The starting design was a nanobody with no well-defined pose on its target, the energy transducer TonB from Stenotrophomonas indicatrix. All structures were computed, and each effect on binding was judged from a predicted interface rather than measured. Residues were numbered sequentially along each chain, not by an antibody scheme.

Target sequence: MTYWKPVEGTFRPQLNVDPGRVPFAEEVTVAYSVNKRGRTYDVKVVEAKPSTAFSGWALNAVKAMRFTATDSNTERTPIRSEMTARWGGGK

Starting design: QVQLVESGGGLVQPGGSLRLSCAASGITGSISITGWYRQAPGKQRELVARSRSDGSTDYADSVKGRFTISRDNDKSTVYLQMNSLKPEDTAVYYCNILWVNNSTFSVEFSWGQGTQVTVSS

In silico complex, binder last:
Amino acid sequence: MTYWKPVEGTFRPQLNVDPGRVPFAEEVTVAYSVNKRGRTYDVKVVEAKPSTAFSGWALNAVKAMRFTATDSNTERTPIRSEMTARWGGGK
Amino acid sequence: QVQLVESGGGLVQPGGSLRLSCAASGITGSISITGWYRQAPGKQRELVARSRSDGSTDYADSVKGRFTISRDNDKSTVYLQMNSLKPEDTAVYYCNILWVNNSTFSVEFSWGQGTQVTVSS
């Protein structure tokens, strides 16, 4: 049962790196809470591969996301959840 | 699957012009950064031109004033207009697209196979 879903298009990582110089693929798992207004708070990186040293892009992207309450969440109850964001995972 | 197909390369005399195109297919999200890179024999690949979704552009110093990057988002196509070509512009030109897949929360990038540009008298 999903109580909040992302607003389409609000995952917009700040992308100021040169794509031709990205040395590795990265997965970043980010924990976040969603408040009654559909805004994230208490956002933090839980795990990153290969390391957390370069995970700022994912942290900032999740901080900027917006959410809408689903039909099953009529009370707009805040939640705590996780998501995994990926860099360089092209096919 | 994302595929990039470059076209418009060829042989041209010094002072001539070429227009490179890069047609992208299979993109299921928003295009963030588009760029053109080139690699001459015996040299490292270098950035030629880059365009971001906010409209900002960057050019290598050696091509400023001669090359123009543009894009047509409706066609998912990136262009490089190359004017006043010099023998030093001879290289394989590659397009690159960095895009955001909102379904998987991924920043993905794709490279074309390259198109040869040769500037020779």

Each design added substitutions to the baseline, the best nanobody so far, and was compared with it. The first, L98T+T104S, showed no change in predicted affinity. Both CDR3 side chains became smaller, but the nanobody remained unplaced, so no contacts could be assigned. The baseline was kept.

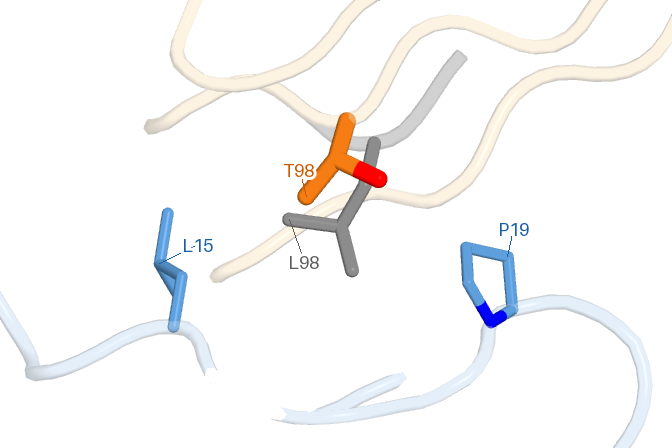
L98T near target Leu15 and Pro19, with the old side chain gray, the new one orange and target residues blue. In every panel, a dashed line is a polar contact in that particular model; the text counts only contacts that most of the models share.

Taken on its own, S32G appeared binding-neutral in the model. Removing this CDR1 side chain permitted more backbone flexibility but produced no reliable pose, and Ser32 was retained.

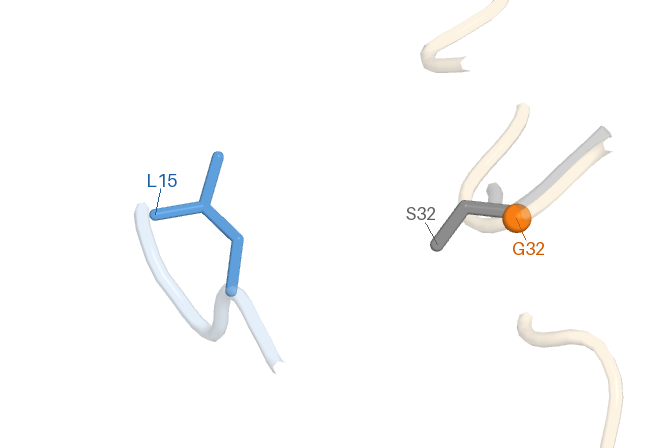
S32G near target Leu15.

Applied to this binder, F105L was predicted to be neutral. It exchanged an aromatic CDR3 side chain for a smaller aliphatic one and was not adopted. With neither version securely docked, the comparison said little about the position's preferences.

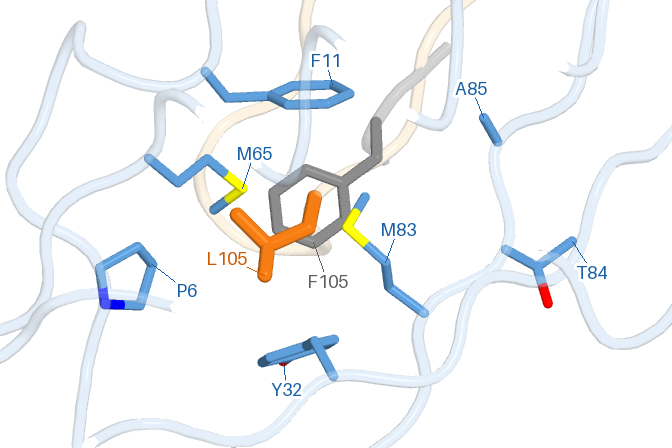
F105L with target Pro6, Phe11, Tyr32, Met65, Met83, Thr84 and Ala85.

The T104Y+F109T change did not appreciably alter computed affinity. CDR3 gained an aromatic ring at one position and lost one at another, yet the binding mode stayed unresolved and the baseline stood.

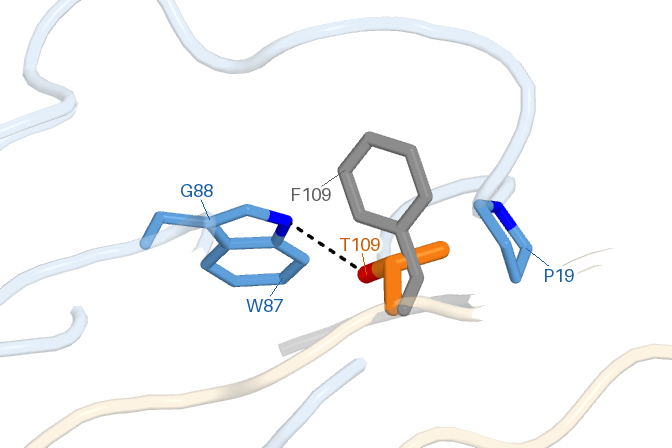
F109T near target Pro19, Trp87 and Gly88.

For V100L+S106Y, the predicted change in binding was a decrease. Both substitutions added bulk to CDR3, but without a dependable pose before or after, no contact could explain the loss. The pair was discarded.

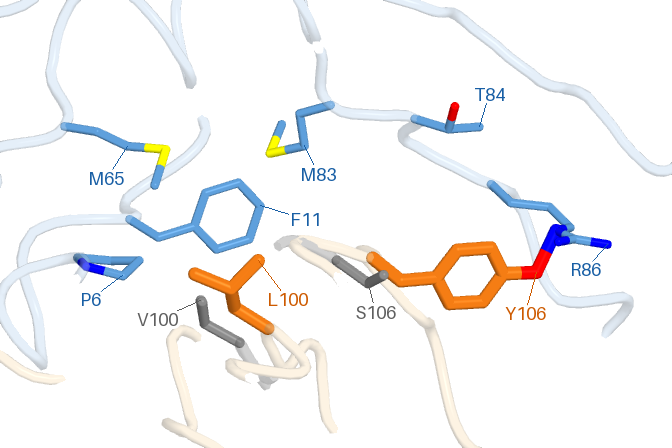
V100L+S106Y with target Pro6, Phe11, Met65, Met83, Thr84 and Arg86, the old binder overlaid on the new pose.

With N102E+F109N in place, predicted binding rose, and a defined pose emerged. In CDR3, Glu102 hydrogen-bonded to the backbone of target Gly9 and packed against Gly9 and Phe11. The binder's Asn109 hydrogen-bonded to the backbone of target Pro19 and lay against Gly90. These polar side chains probably anchored CDR3 to exposed backbone in the target's loops, as a phenyl ring could not, although their contributions were not separated. This design became the baseline.

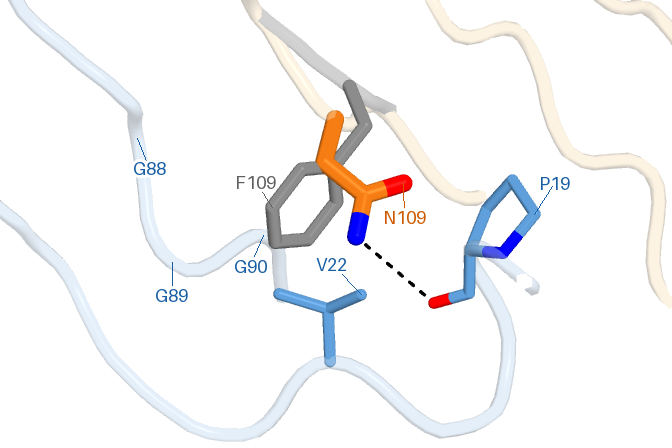
F109N with target Pro19, Val22, Gly88, Gly89 and Gly90.

Variant S30T+E108G showed a gain in computed affinity. Neither position, in CDR1 and CDR3 respectively, held a steady target contact before or after, but the interface rearranged elsewhere. The binder's Ile33 moved from target Pro19 to Leu15. Its framework Tyr37 gave up hydrogen bonds to target Asp18 and the Gly20 backbone and, along with binder Asn96, packed against Pro19. The benefit was presumably indirect, perhaps through altered loop geometry. Both substitutions were carried forward.

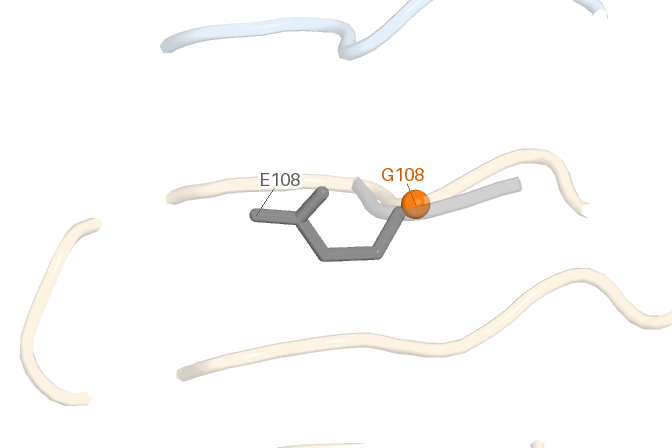
E108G, with no target residue near enough to be drawn.

Taken together, E102P+N109I appeared to strongly disfavor binding in the model. The binder's Glu102 had been hydrogen-bonding to the backbone of target Gly9, Thr10 and Phe11, and its Asn109 to that of Pro19. Neither new side chain could make such bonds, which may explain why the pose was lost. The baseline was unchanged.

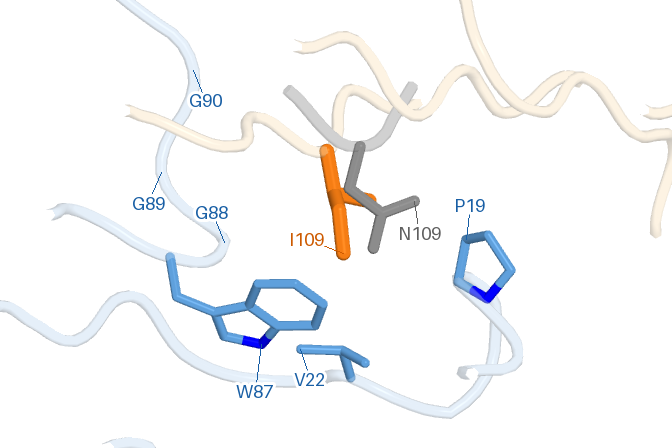
N109I with target Pro19, Val22, Trp87 and Gly88 to Gly90.

Applied to the baseline, S32Q was predicted to be beneficial. In CDR1, Ser32 had only grazed target Leu15, whereas Gln32 packed against it. The longer side chain probably supplied the reach to cover this hydrophobic residue. This design became the baseline.

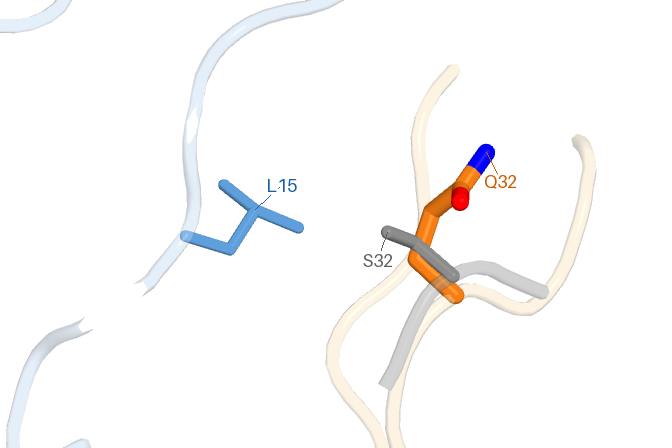
S32Q beside target Leu15.

The L98V+F105P change sharply decreased computed affinity and shifted the pose. The binder's Leu98 had packed against target Leu15 and Pro19, which the shorter valine scarcely reached. Its Phe105 had nestled among target Pro6, Phe11, Met65, Met83 and Ala85 while forming a backbone hydrogen bond with Arg86. Proline, which lacks an amide hydrogen, lost that bond and the Pro6 and Ala85 contacts.

Nearby, binder Val107 traded its backbone bond with target Gly88 for one with Thr84 and moved from Leu15 to Phe11 and Ala85, suggesting that CDR3 had slipped along the target strand. Binder Asn109 also lost its bond to target Pro19. Neither substitution was kept.

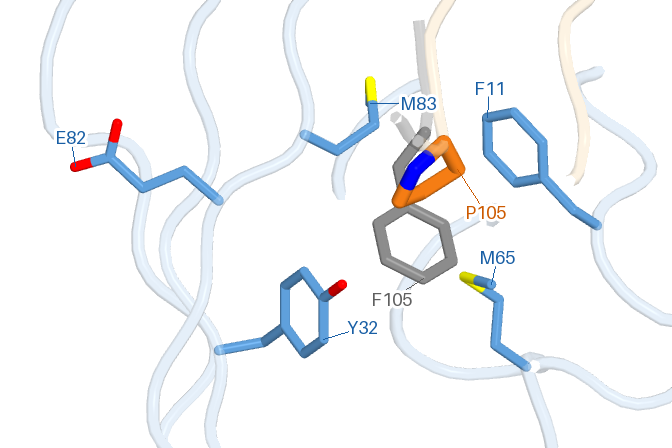
F105P with target Phe11, Tyr32, Met65, Glu82 and Met83, the old binder overlaid on the new pose.

For E102P+N109F, the predicted change was a large decrease in binding, and the baseline stood. Binder Glu102 had bonded to the backbone of target Gly9 and Phe11, and Asn109 by then to that of both Pro19 and Val22. With nonpolar replacements, no stable placement remained. This again suggested that one or both anchors mattered, although Pro102 alone might have accounted for both losses.

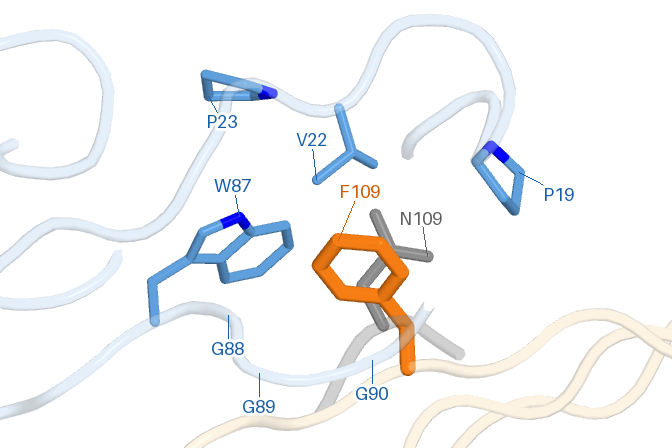
N109F with target Pro19, Val22, Pro23, Trp87 and Gly88 to Gly90.

With L98Y+N109Q in place, predicted binding fell steeply and the pose dissolved. Tyrosine may have been too bulky for the space that binder Leu98 filled against target Leu15 and Pro19. Glutamine preserved the amide of Asn109, but its extra methylene may have misaligned the bonds to target Pro19 and Val22. The pair was rejected.

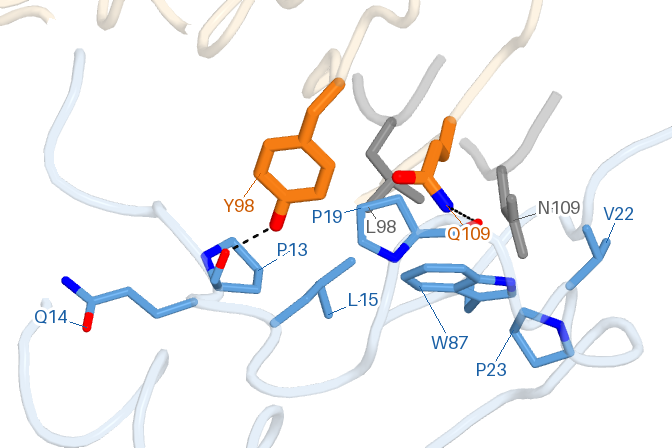
L98Y+N109Q with target Pro13, Gln14, Leu15, Pro19, Val22, Pro23 and Trp87.

Variant R52G+N96H showed a large loss in computed affinity and was dropped. In CDR2, glycine removed the slight contact of Arg52 with target Asn16. In CDR3, His96 packed against target Pro19 as Asn96 had. Binder Leu98 gained contact with target Trp87, but Tyr37 lost Pro19 and Asn109 lost its bond to Val22. The larger histidine may have displaced its neighbors, though an effect of Gly52 could not be excluded.

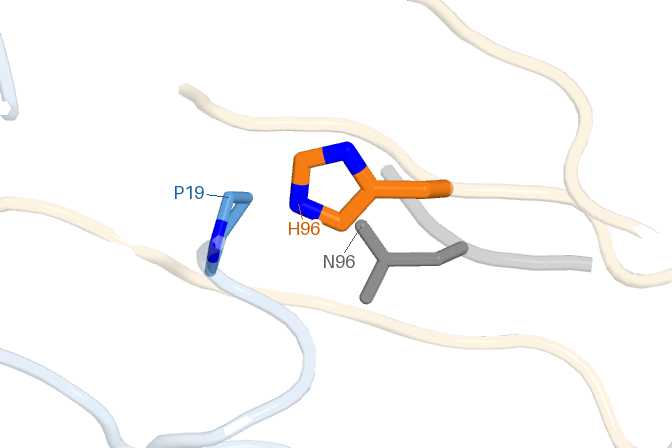
N96H beside target Pro19.

As a pair, L98F+F105I appeared to strongly disfavor binding in the model, leaving no defined pose. A ring replaced the leucine that fitted against target Leu15 and Pro19, while a smaller, branched side chain replaced the ring lodged by target Phe11, Met65 and Met83. Both positions stayed hydrophobic, so shape probably mattered at one or both. The baseline was retained.

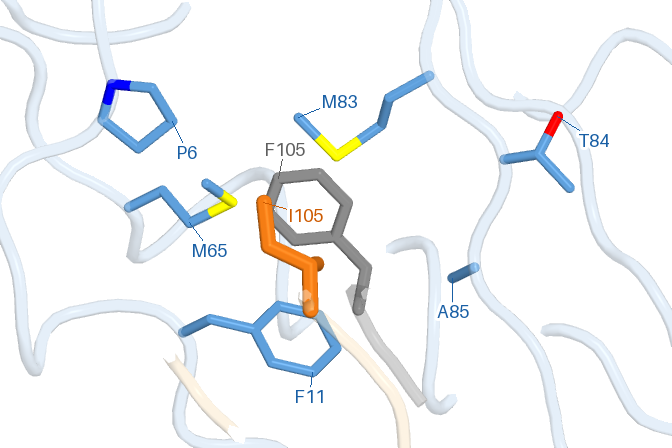
F105I with target Pro6, Phe11, Met65, Met83, Thr84 and Ala85, the variant overlaid on the earlier design's pose.

Applied to the baseline, R52S+S106E was predicted to be highly detrimental and was not adopted. Binder Arg52 had only brushed target Asn16, and Ser106 had been marginally in contact with target Phe11 and Arg86. Although glutamate might have paired with that arginine, the nanobody lost its pose, a result these light contacts did not explain.

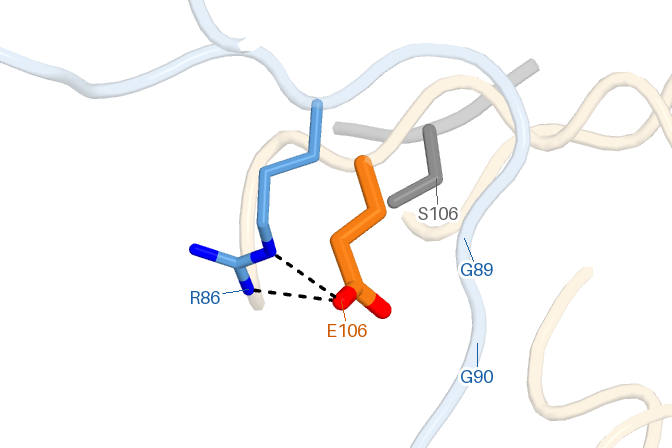
S106E near target Arg86, Gly89 and Gly90.

The S106A change greatly decreased computed affinity and was also set aside. Removing only a hydroxyl abolished the defined pose, which the serine's faint contacts with target Phe11 and Arg86 could not account for. The hydroxyl may instead have supported the conformation of CDR3.

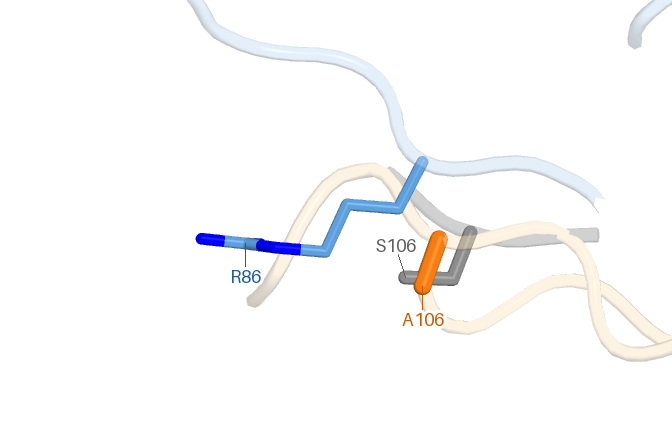
S106A beside target Arg86.

The best design overall carried S30T+S32Q+N102E+E108G+F109N. It was predicted to bind far better than the starting design, although confidence in its interface was only moderate.

Final design: QVQLVESGGGLVQPGGSLRLSCAASGITGTIQITGWYRQAPGKQRELVARSRSDGSTDYADSVKGRFTISRDNDKSTVYLQMNSLKPEDTAVYYCNILWVNESTFSVGNSWGQGTQVTVSS

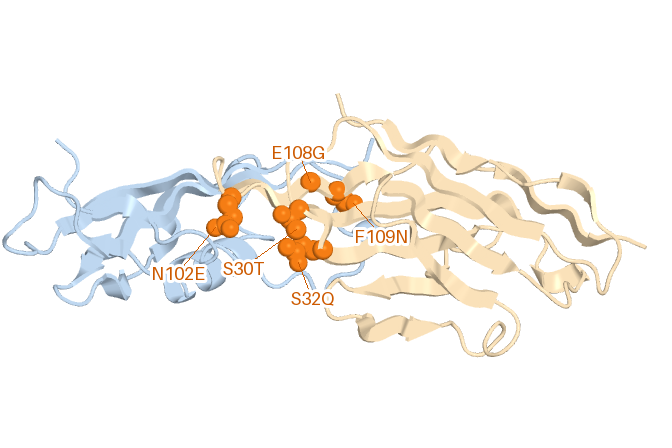
The final complex, with the target pale blue, the binder pale orange and side chains that differ from the start as orange spheres.

For this target, the predictions favored a CDR3 that paired through the backbones of residues 105 and 107 with target Arg86 and Gly88. Hydrophobic side chains accompanied this pairing: Phe105 among target Pro6, Phe11, Met65, Met83 and Ala85; Val107 against Pro13, Leu15, Trp57 and Trp87; and Val100 against Phe11 and Pro13. Polar anchors to target backbone flanked it, Glu102 at Gly9 and Phe11, and Asn109 at Pro19 and Val22.

The preferred binder also covered target Leu15 with Gln32, Ile33 and Leu98, and target Pro19 with Tyr37, Asn96, Leu98 and Trp111, while its framework Arg45 formed a salt bridge with target Asp18. Thr30 and Gly108 were favored jointly, without direct contact.

The predictions argued against replacing Ser106, the only case in which a loss was traced to a single substitution. On evidence from pairs alone, they also disfavored proline at 102 or 105, isoleucine at 105, smaller or aromatic residues at 98, histidine at 96, hydrophobic or longer side chains at 109, and shortening Arg52.